Side-chain substitutions in a minibinder against a corrinoid adenosyltransferase

The starting design is a 68-residue minibinder whose three helices lie against a largely helical site on a corrinoid adenosyltransferase from Prevotellaceae. All structures here are computed, as is every judgment of whether binding rises, falls or holds; none is measured.

Target sequence: MKIYTKNGDKGTTSLCGGHRVAKDDLRVEAYGTIDELNAHLGLLISFLNQDRNLHFTSLIHPLEHLQENLFVIGSVLSSYTETDQTLPVIAKCISEMEDSIDSWTAEIPPQSSFILPGGTVSAAQCHVCRTVCRRAERRIISLSHHVLLSPDILSFMNRLSDYFFVLSRYLNIKANECEKRWENTCK

Starting design: GEERRRFEEKKAANKELVAAVVPLFPDEDLAFLKAQAESLRDGGSGHPPFLVAMIEVIDEVAEERRRQ

Co-folded model of the target and the binder:
Amino acid sequence: MKIYTKNGDKGTTSLCGGHRVAKDDLRVEAYGTIDELNAHLGLLISFLNQDRNLHFTSLIHPLEHLQENLFVIGSVLSSYTETDQTLPVIAKCISEMEDSIDSWTAEIPPQSSFILPGGTVSAAQCHVCRTVCRRAERRIISLSHHVLLSPDILSFMNRLSDYFFVLSRYLNIKANECEKRWENTCK
Amino acid sequence: GEERRRFEEKKAANKELVAAVVPLFPDEDLAFLKAQAESLRDGGSGHPPFLVAMIEVIDEVAEERRRQ
Repeated sequence: MKIYTKNGDKGTTSLCGGHRVAKDDLRVEAYGTIDELNAHLGLLISFLNQDRNLHFTSLIHPLEHLQENLFVIGSVLSSYTETDQTLPVIAKCISEMEDSIDSWTAEIPPQSSFILPGGTVSAAQCHVCRTVCRRAERRIISLSHHVLLSPDILSFMNRLSDYFFVLSRYLNIKANECEKRWENTCK
Repeated sequence: GEERRRFEEKKAANKELVAAVVPLFPDEDLAFLKAQAESLRDGGSGHPPFLVAMIEVIDEVAEERRRQ
């Protein structure tokens, strides 16, 4: 199959009507932002794989699972299918994210103000994922004013923002703990 | 061996995820989605069991629709 098509080369669009074109633009914005988020999440995973921190190896598969859910969500957003039906498999992933958030929060010290400013590369990339996730949510909200969407999609995006917020703090804390253990072991 | 078993286990789990949404799509959206999944699989996306699961479920739905 060819990677490209020549239909767009002429600088014209296939217009069906004013409202249909507007809905297509909103779908493209929502799907495109999800695709961008998924690429940023891929980069986060790459950084974590290279970090050599033992606490990060267990993060890889859950993050890859989030990429798969994002692909499914993106495909729904790009489709002409309109339904407000719940998506139990997506809801299950939301619950798994909540479990991770709770687990990391329990490991974050109550006085996290002692955490040095500035983040590791992985925590910084996690913040990028959070900001793109919030933009994707805004695009999906805009789309939801014109099409029926499963409520699990917006719930997923909202929870995913929380997930990246807590994860970025967790990554910084574990990087500091790893540094302290190295100093103690060597001495 | 173990790599094949792990691949098949991931594929089976991903089929559950994909089967929740693929049957909702009209035929032209399925064709587009399949082409995207095939392109990503062939380009080395890093998610081979997921993409294969997507393609297989799309094929199953398309075949079922042809019989109806």

From the binder's first helix, L17, A20 and V21 cover a patch that includes the target's V72, V76, L87 and V89. F25 follows in a loop, and D29, on the second helix, hydrogen bonds to target S79 and the backbone of Y80. Binder residues L33, L40, F50 and M54 surround the target's F71, while H47 reaches its polar E64, Q67 and E68. Every substitution is made in the binder, and each mutant is compared with its parent, the best design so far.

Against the parent, A37N is predicted to bind more weakly. Neither side chain at this second-helix position keeps a steady contact with the target. Elsewhere, binder K10 gains a salt bridge to target E64, but L17, V21 and D29 lose contacts with target N69, L87 and S79, respectively. The effect seems indirect, perhaps because asparagine suits a helix less well than alanine.

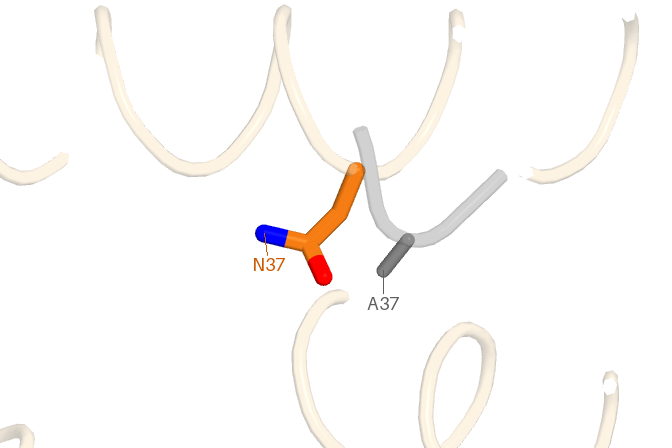
A37N has no target residue near enough to draw; throughout the close-ups, old side chains are gray, new ones orange and target residues blue. Dashes in these pictures mark polar contacts in a single prediction; the text goes by what most predictions agree on, which may be fewer bonds.

Within the binder, the L40P+F50W change sharply decreases predicted affinity. L40 lay against target F71, and F50, on the third helix, against E68, F71 and V72; the mutant cannot be placed reliably. Proline may disrupt the second helix and tryptophan may crowd the interface, but the effects cannot be separated.

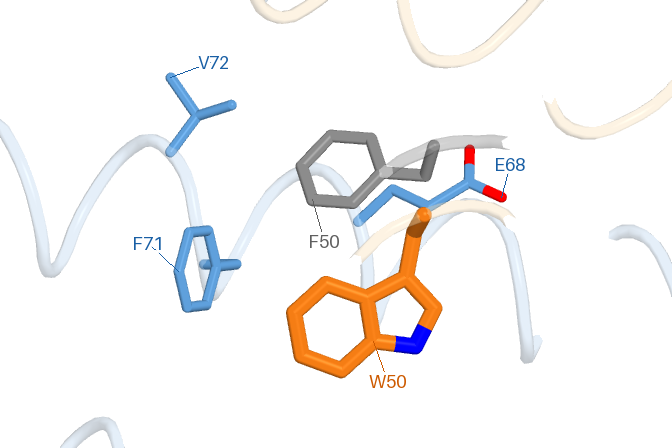
F50W is shown with target E68, F71 and V72.

Once L17Y+F25S is made, the modelled interaction is severely undermined, and no dependable binding arrangement emerges. L17 fitted among target E68, N69, V72 and V89, while F25 covered S75, V76 and S79. Added bulk at the first site or lost nonpolar surface at the second could be responsible.

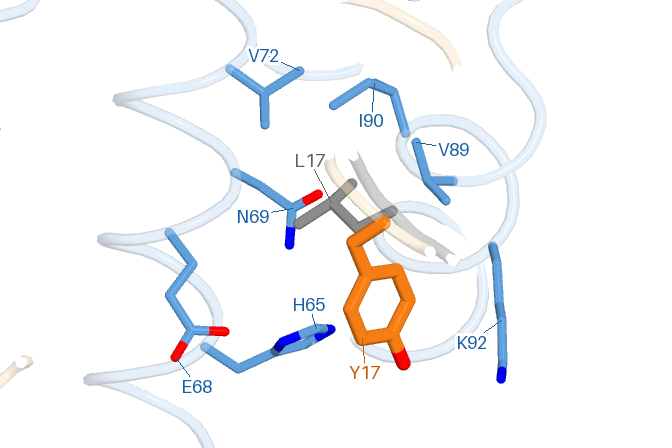
L17Y is shown with target residues including E68, N69, V72 and V89.

On the computed evidence, V21Y+F25Q is a large loss for binding. V21 nestled against the target's hydrophobic V72, V76 and L87, where tyrosine may not fit, and glutamine puts a polar amide in place of the F25 ring. With the mutant's position uncertain, neither explanation can be singled out.

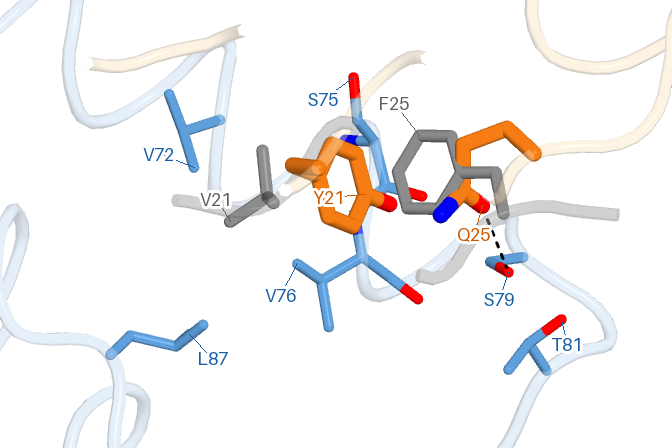
V21Y+F25Q is shown with target V72, S75, V76, S79, T81 and L87.

The predicted outcome of L24Y+H47N for engagement of the target is a heavy loss. L24, on the first helix, bonded to target T81 through its backbone, which tyrosine could also do. H47 hydrogen bonded to target Q67 and E68 from its loop, and the shorter asparagine might fall short of them, though there is no trustworthy complex in which to check.

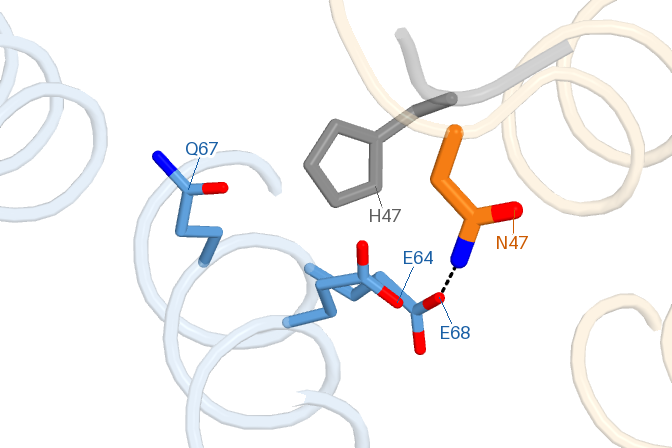
H47N is shown with target E64, Q67 and E68.

Introducing A20S leaves predicted affinity about the same. Serine touches target V89 just as alanine did, suggesting that either small side chain fits, although binder L33 loses contact with target S75. The parent is kept.

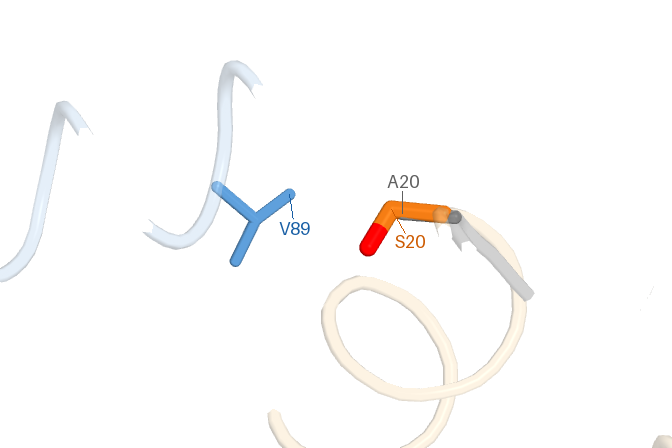
A20S is shown beside target V89.

Compared with the parent, F50M is predicted to be far weaker. The ring that met target E68, F71 and V72 becomes a flexible, unbranched chain, and the binder no longer finds a convincing position. Methionine is also hydrophobic, so shape probably matters here as well.

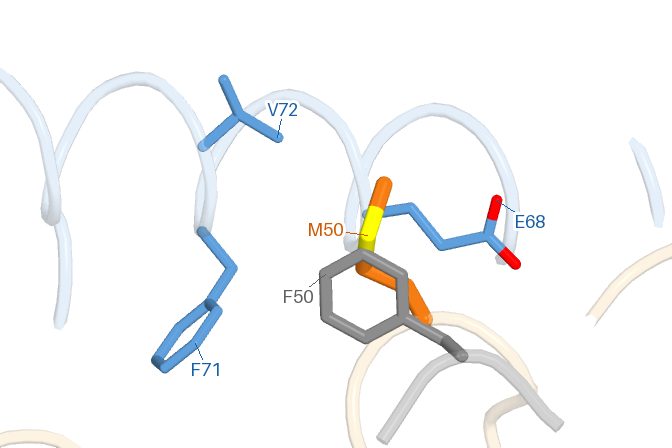
F50M is shown with target E68, F71 and V72.

The F32Y+L33H change in the second helix increases predicted affinity. F32 had no steady contact, and Y32 only grazes target S78. L33 lay against target F71 and S75; H33 gives up F71 but stays against S75 and hydrogen bonds to its backbone. Polar groups plausibly suit this serine-rich stretch, although neither substitution is tested alone. Both pass into the new parent.

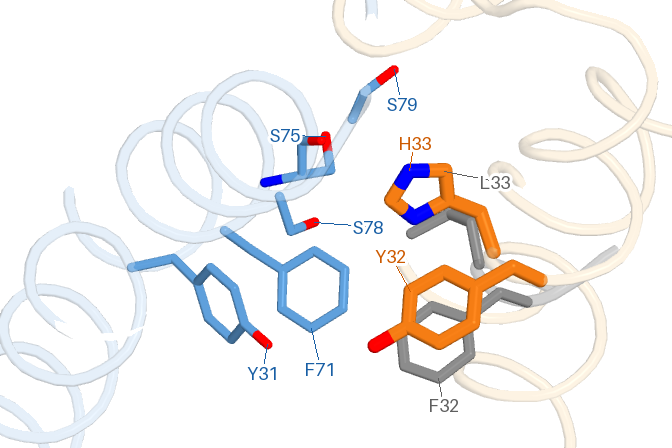
F32Y+L33H is shown with target Y31, F71, S75, S78 and S79.

With A13E+M54F in place, the modelled interaction is strengthened. Position 13, on the first helix, makes no lasting target contact as either residue. On the third helix, F54 meets target F71 as methionine did, and one aromatic ring may pack better against another. The credit belongs to the pair, however, and both are carried forward.

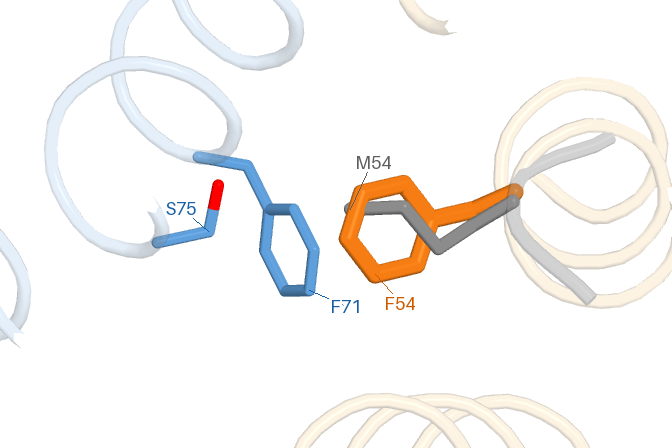
M54F is shown with target F71 and S75.

By prediction, L24Y+F50L makes little difference to binding. Y24 keeps the backbone bond to target T81 and trades a contact with T83 for packing and hydrogen bonding with Q85. L50 retains target E68 and F71 but not V72. Binder F54 gains target S75, while A20 leaves V89, L40 leaves F71 and H47 loses its bond to E68. Gains and losses may cancel, and the parent stands.

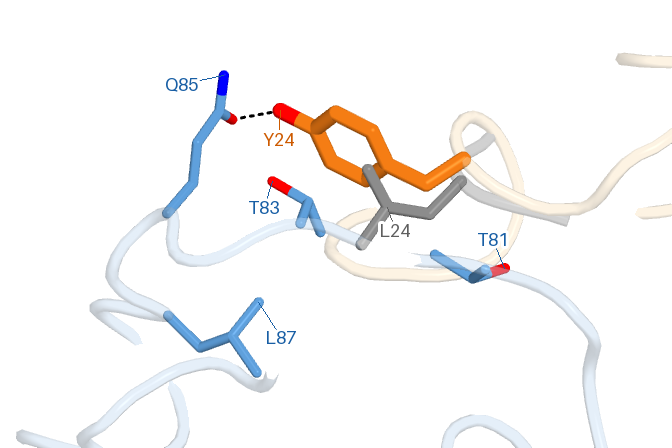
L24Y is shown with target T81, T83, Q85 and L87.

For engagement of the target, the computed outcome of H33Q is essentially no change. Glutamine preserves the packing and backbone bond at target S75, and bonds to S78 where histidine in this parent bonded to S79. Binder P26 and F54 also pick up target T81 and S75, respectively. Either polar side chain seems to serve, and H33 stays.

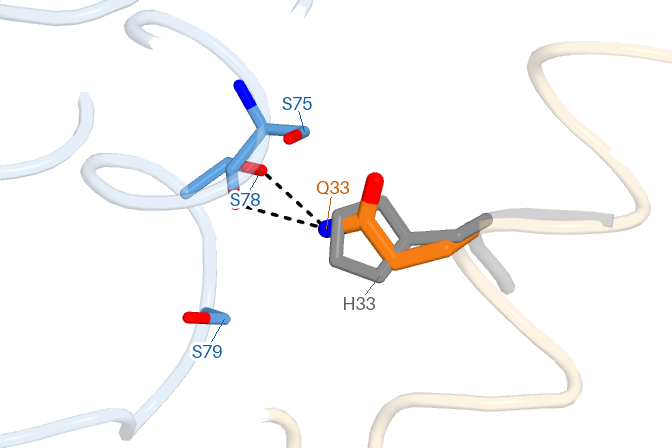
H33Q is shown with target S75, S78 and S79.

Introducing L24M+F25S greatly decreases predicted affinity, leaving the binder's placement unresolved. Methionine could still offer the backbone bond that L24 made to target T81, but serine is too small to cover S75, V76 and S79 as F25 did. Suspicion falls on F25S, though it is not isolated.

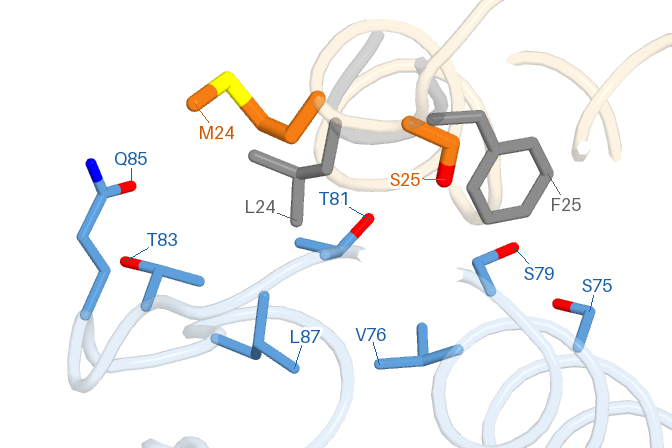
L24M+F25S, laid onto the earlier design's pose, is shown with target residues including S75, V76, S79 and T81.

Relative to the parent, F25Y+F50P is expected to bind far more weakly, and it yields no reliable complex. Tyrosine adds a hydroxyl to the ring beside target V76, while proline removes the ring against target F71 and may distort the third helix. Because proline alone could explain the result, little is learned about tyrosine.

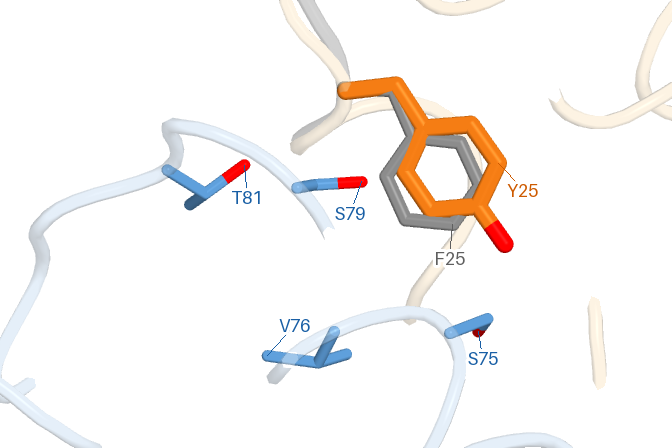
F25Y, laid onto the earlier design's pose, is shown with target S75, V76, S79 and T81.

Within the binder, N14H+H47Y lowers predicted affinity by a wide margin. On the first helix, H14 keeps the hydrogen bond that N14 made to target E68 and adds packing there. Y47 merely rests against target Q67, losing histidine's bonds to Q67 and E68 and its contact with E64. Binder K10 also loses its salt bridge to E68, and P26 leaves target Y80. Disruption of the polar network is a likely cause, to which both substitutions may contribute.

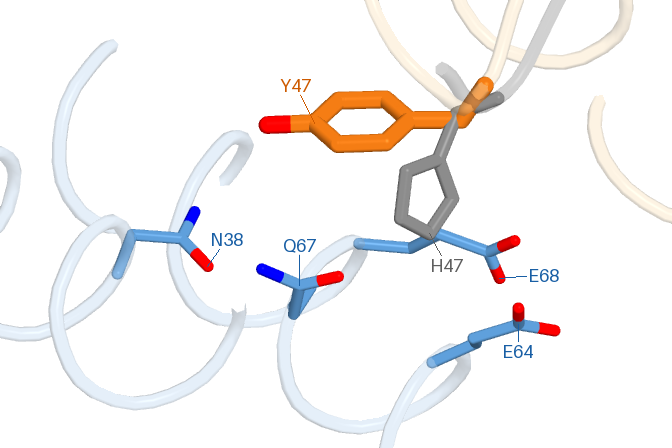
H47Y is shown with target N38, E64, Q67 and E68.

Once L24F is made, the modelled interaction is weakened. The backbone bond to target T81 survives, but the side chain shifts from T83 to Q85. Like tyrosine, phenylalanine reaches this polar residue, yet it cannot hydrogen bond with it; an aromatic ring may simply suit this loop less well than leucine.

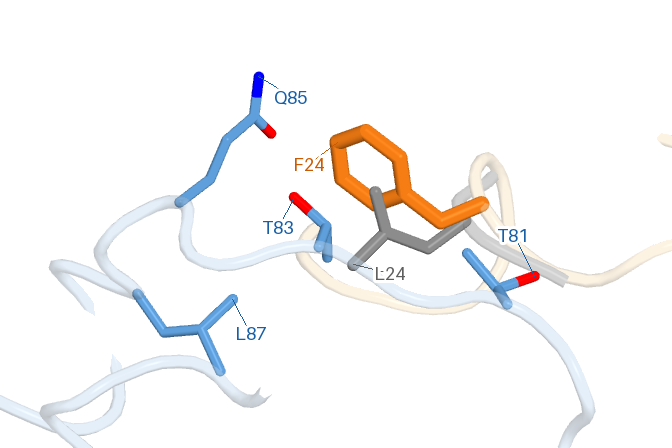
L24F is shown with target T81, T83, Q85 and L87.

Judged by computation, F50L alone is a gain for binding, and it joins the parent. Leucine holds target E68 and F71 and releases V72, while binder F54 gains target S75. L40 leaves target F71, and H47 leaves E68, so the contacts do not readily explain the gain. Branched leucine may fit well beside F54, which the F50M mutant lacked. The comparison also suggests that L24Y offset this benefit in the earlier pair.

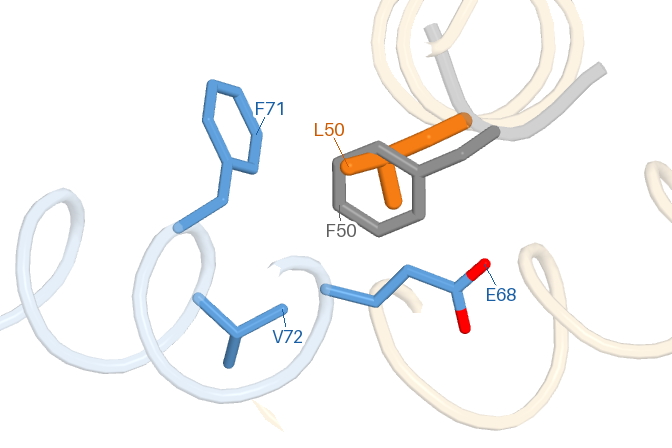
F50L is shown with target E68, F71 and V72.

The predicted outcome of F25L for target engagement is a loss. Where phenylalanine sat firmly against target S75, V76 and S79, leucine only brushes these and T81, and binder V21 loses target L87. This single substitution suggests that the site needs the breadth of the ring as well as its hydrophobicity.

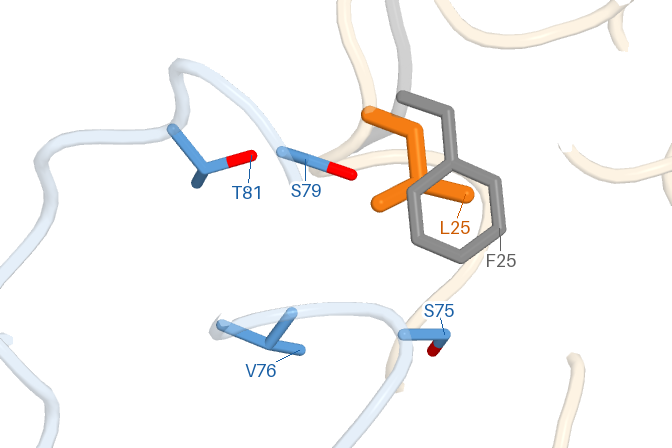
F25L is shown with target S75, V76, S79 and T81.

Introducing A20S into the present parent leaves predicted affinity essentially unchanged. Alanine here only skims target L87 and V89, and serine settles against V89 without evident benefit. A20 is retained.

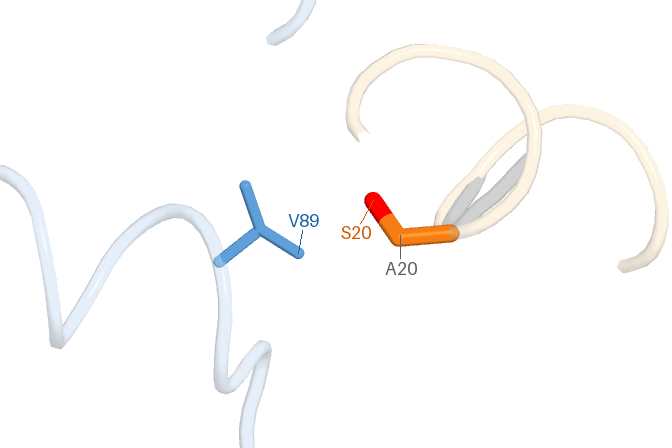
A20S in this parent is shown beside target V89.

The best design overall carries A13E+F32Y+L33H+F50L+M54F. It is predicted to bind far better than the starting design, with a confidently modelled interface.

Final design: GEERRRFEEKKAENKELVAAVVPLFPDEDLAYHKAQAESLRDGGSGHPPLLVAFIEVIDEVAEERRRQ

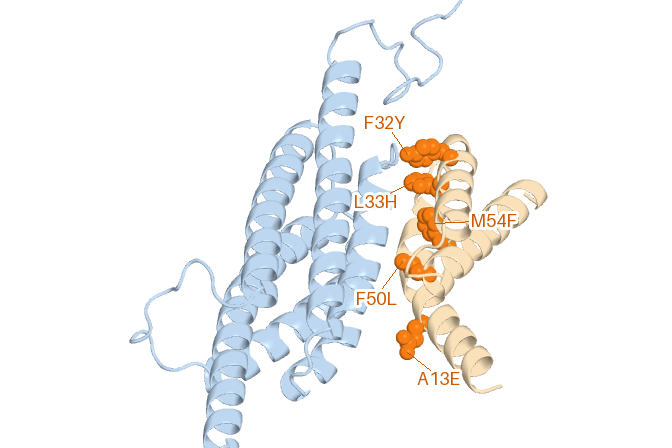
The final complex has the target in pale blue, the binder in pale orange and the side chains that differ from the start as orange spheres.

For this target, the predictions favor a fitted hydrophobic center with polar contacts at its edges. The binder's L17 and V21 cover the target patch around V72, and F25 spans S75, V76 and S79. Binder L50, L51 and F54 gather around target F71, with leucine preferred to phenylalanine at 50 when F54 is present. At one edge, binder K10 and N14 engage target E68, and H47 bonds to Q67. At the other, the backbone of binder L24 bonds to target T81, D29 bonds to the Y80 backbone, and histidine or glutamine at 33 reaches the target's serines. Position 20 accepts alanine or serine.

The predictions argue against leucine at binder position 25, phenylalanine at 24, asparagine at 37 and, at least in the starting design, methionine at 50. With less certainty, because they appear only in pairs, they also discourage polar residues at 25, tyrosine at 17 or 21, tryptophan at 50, replacement of H47, and proline within the interface helices.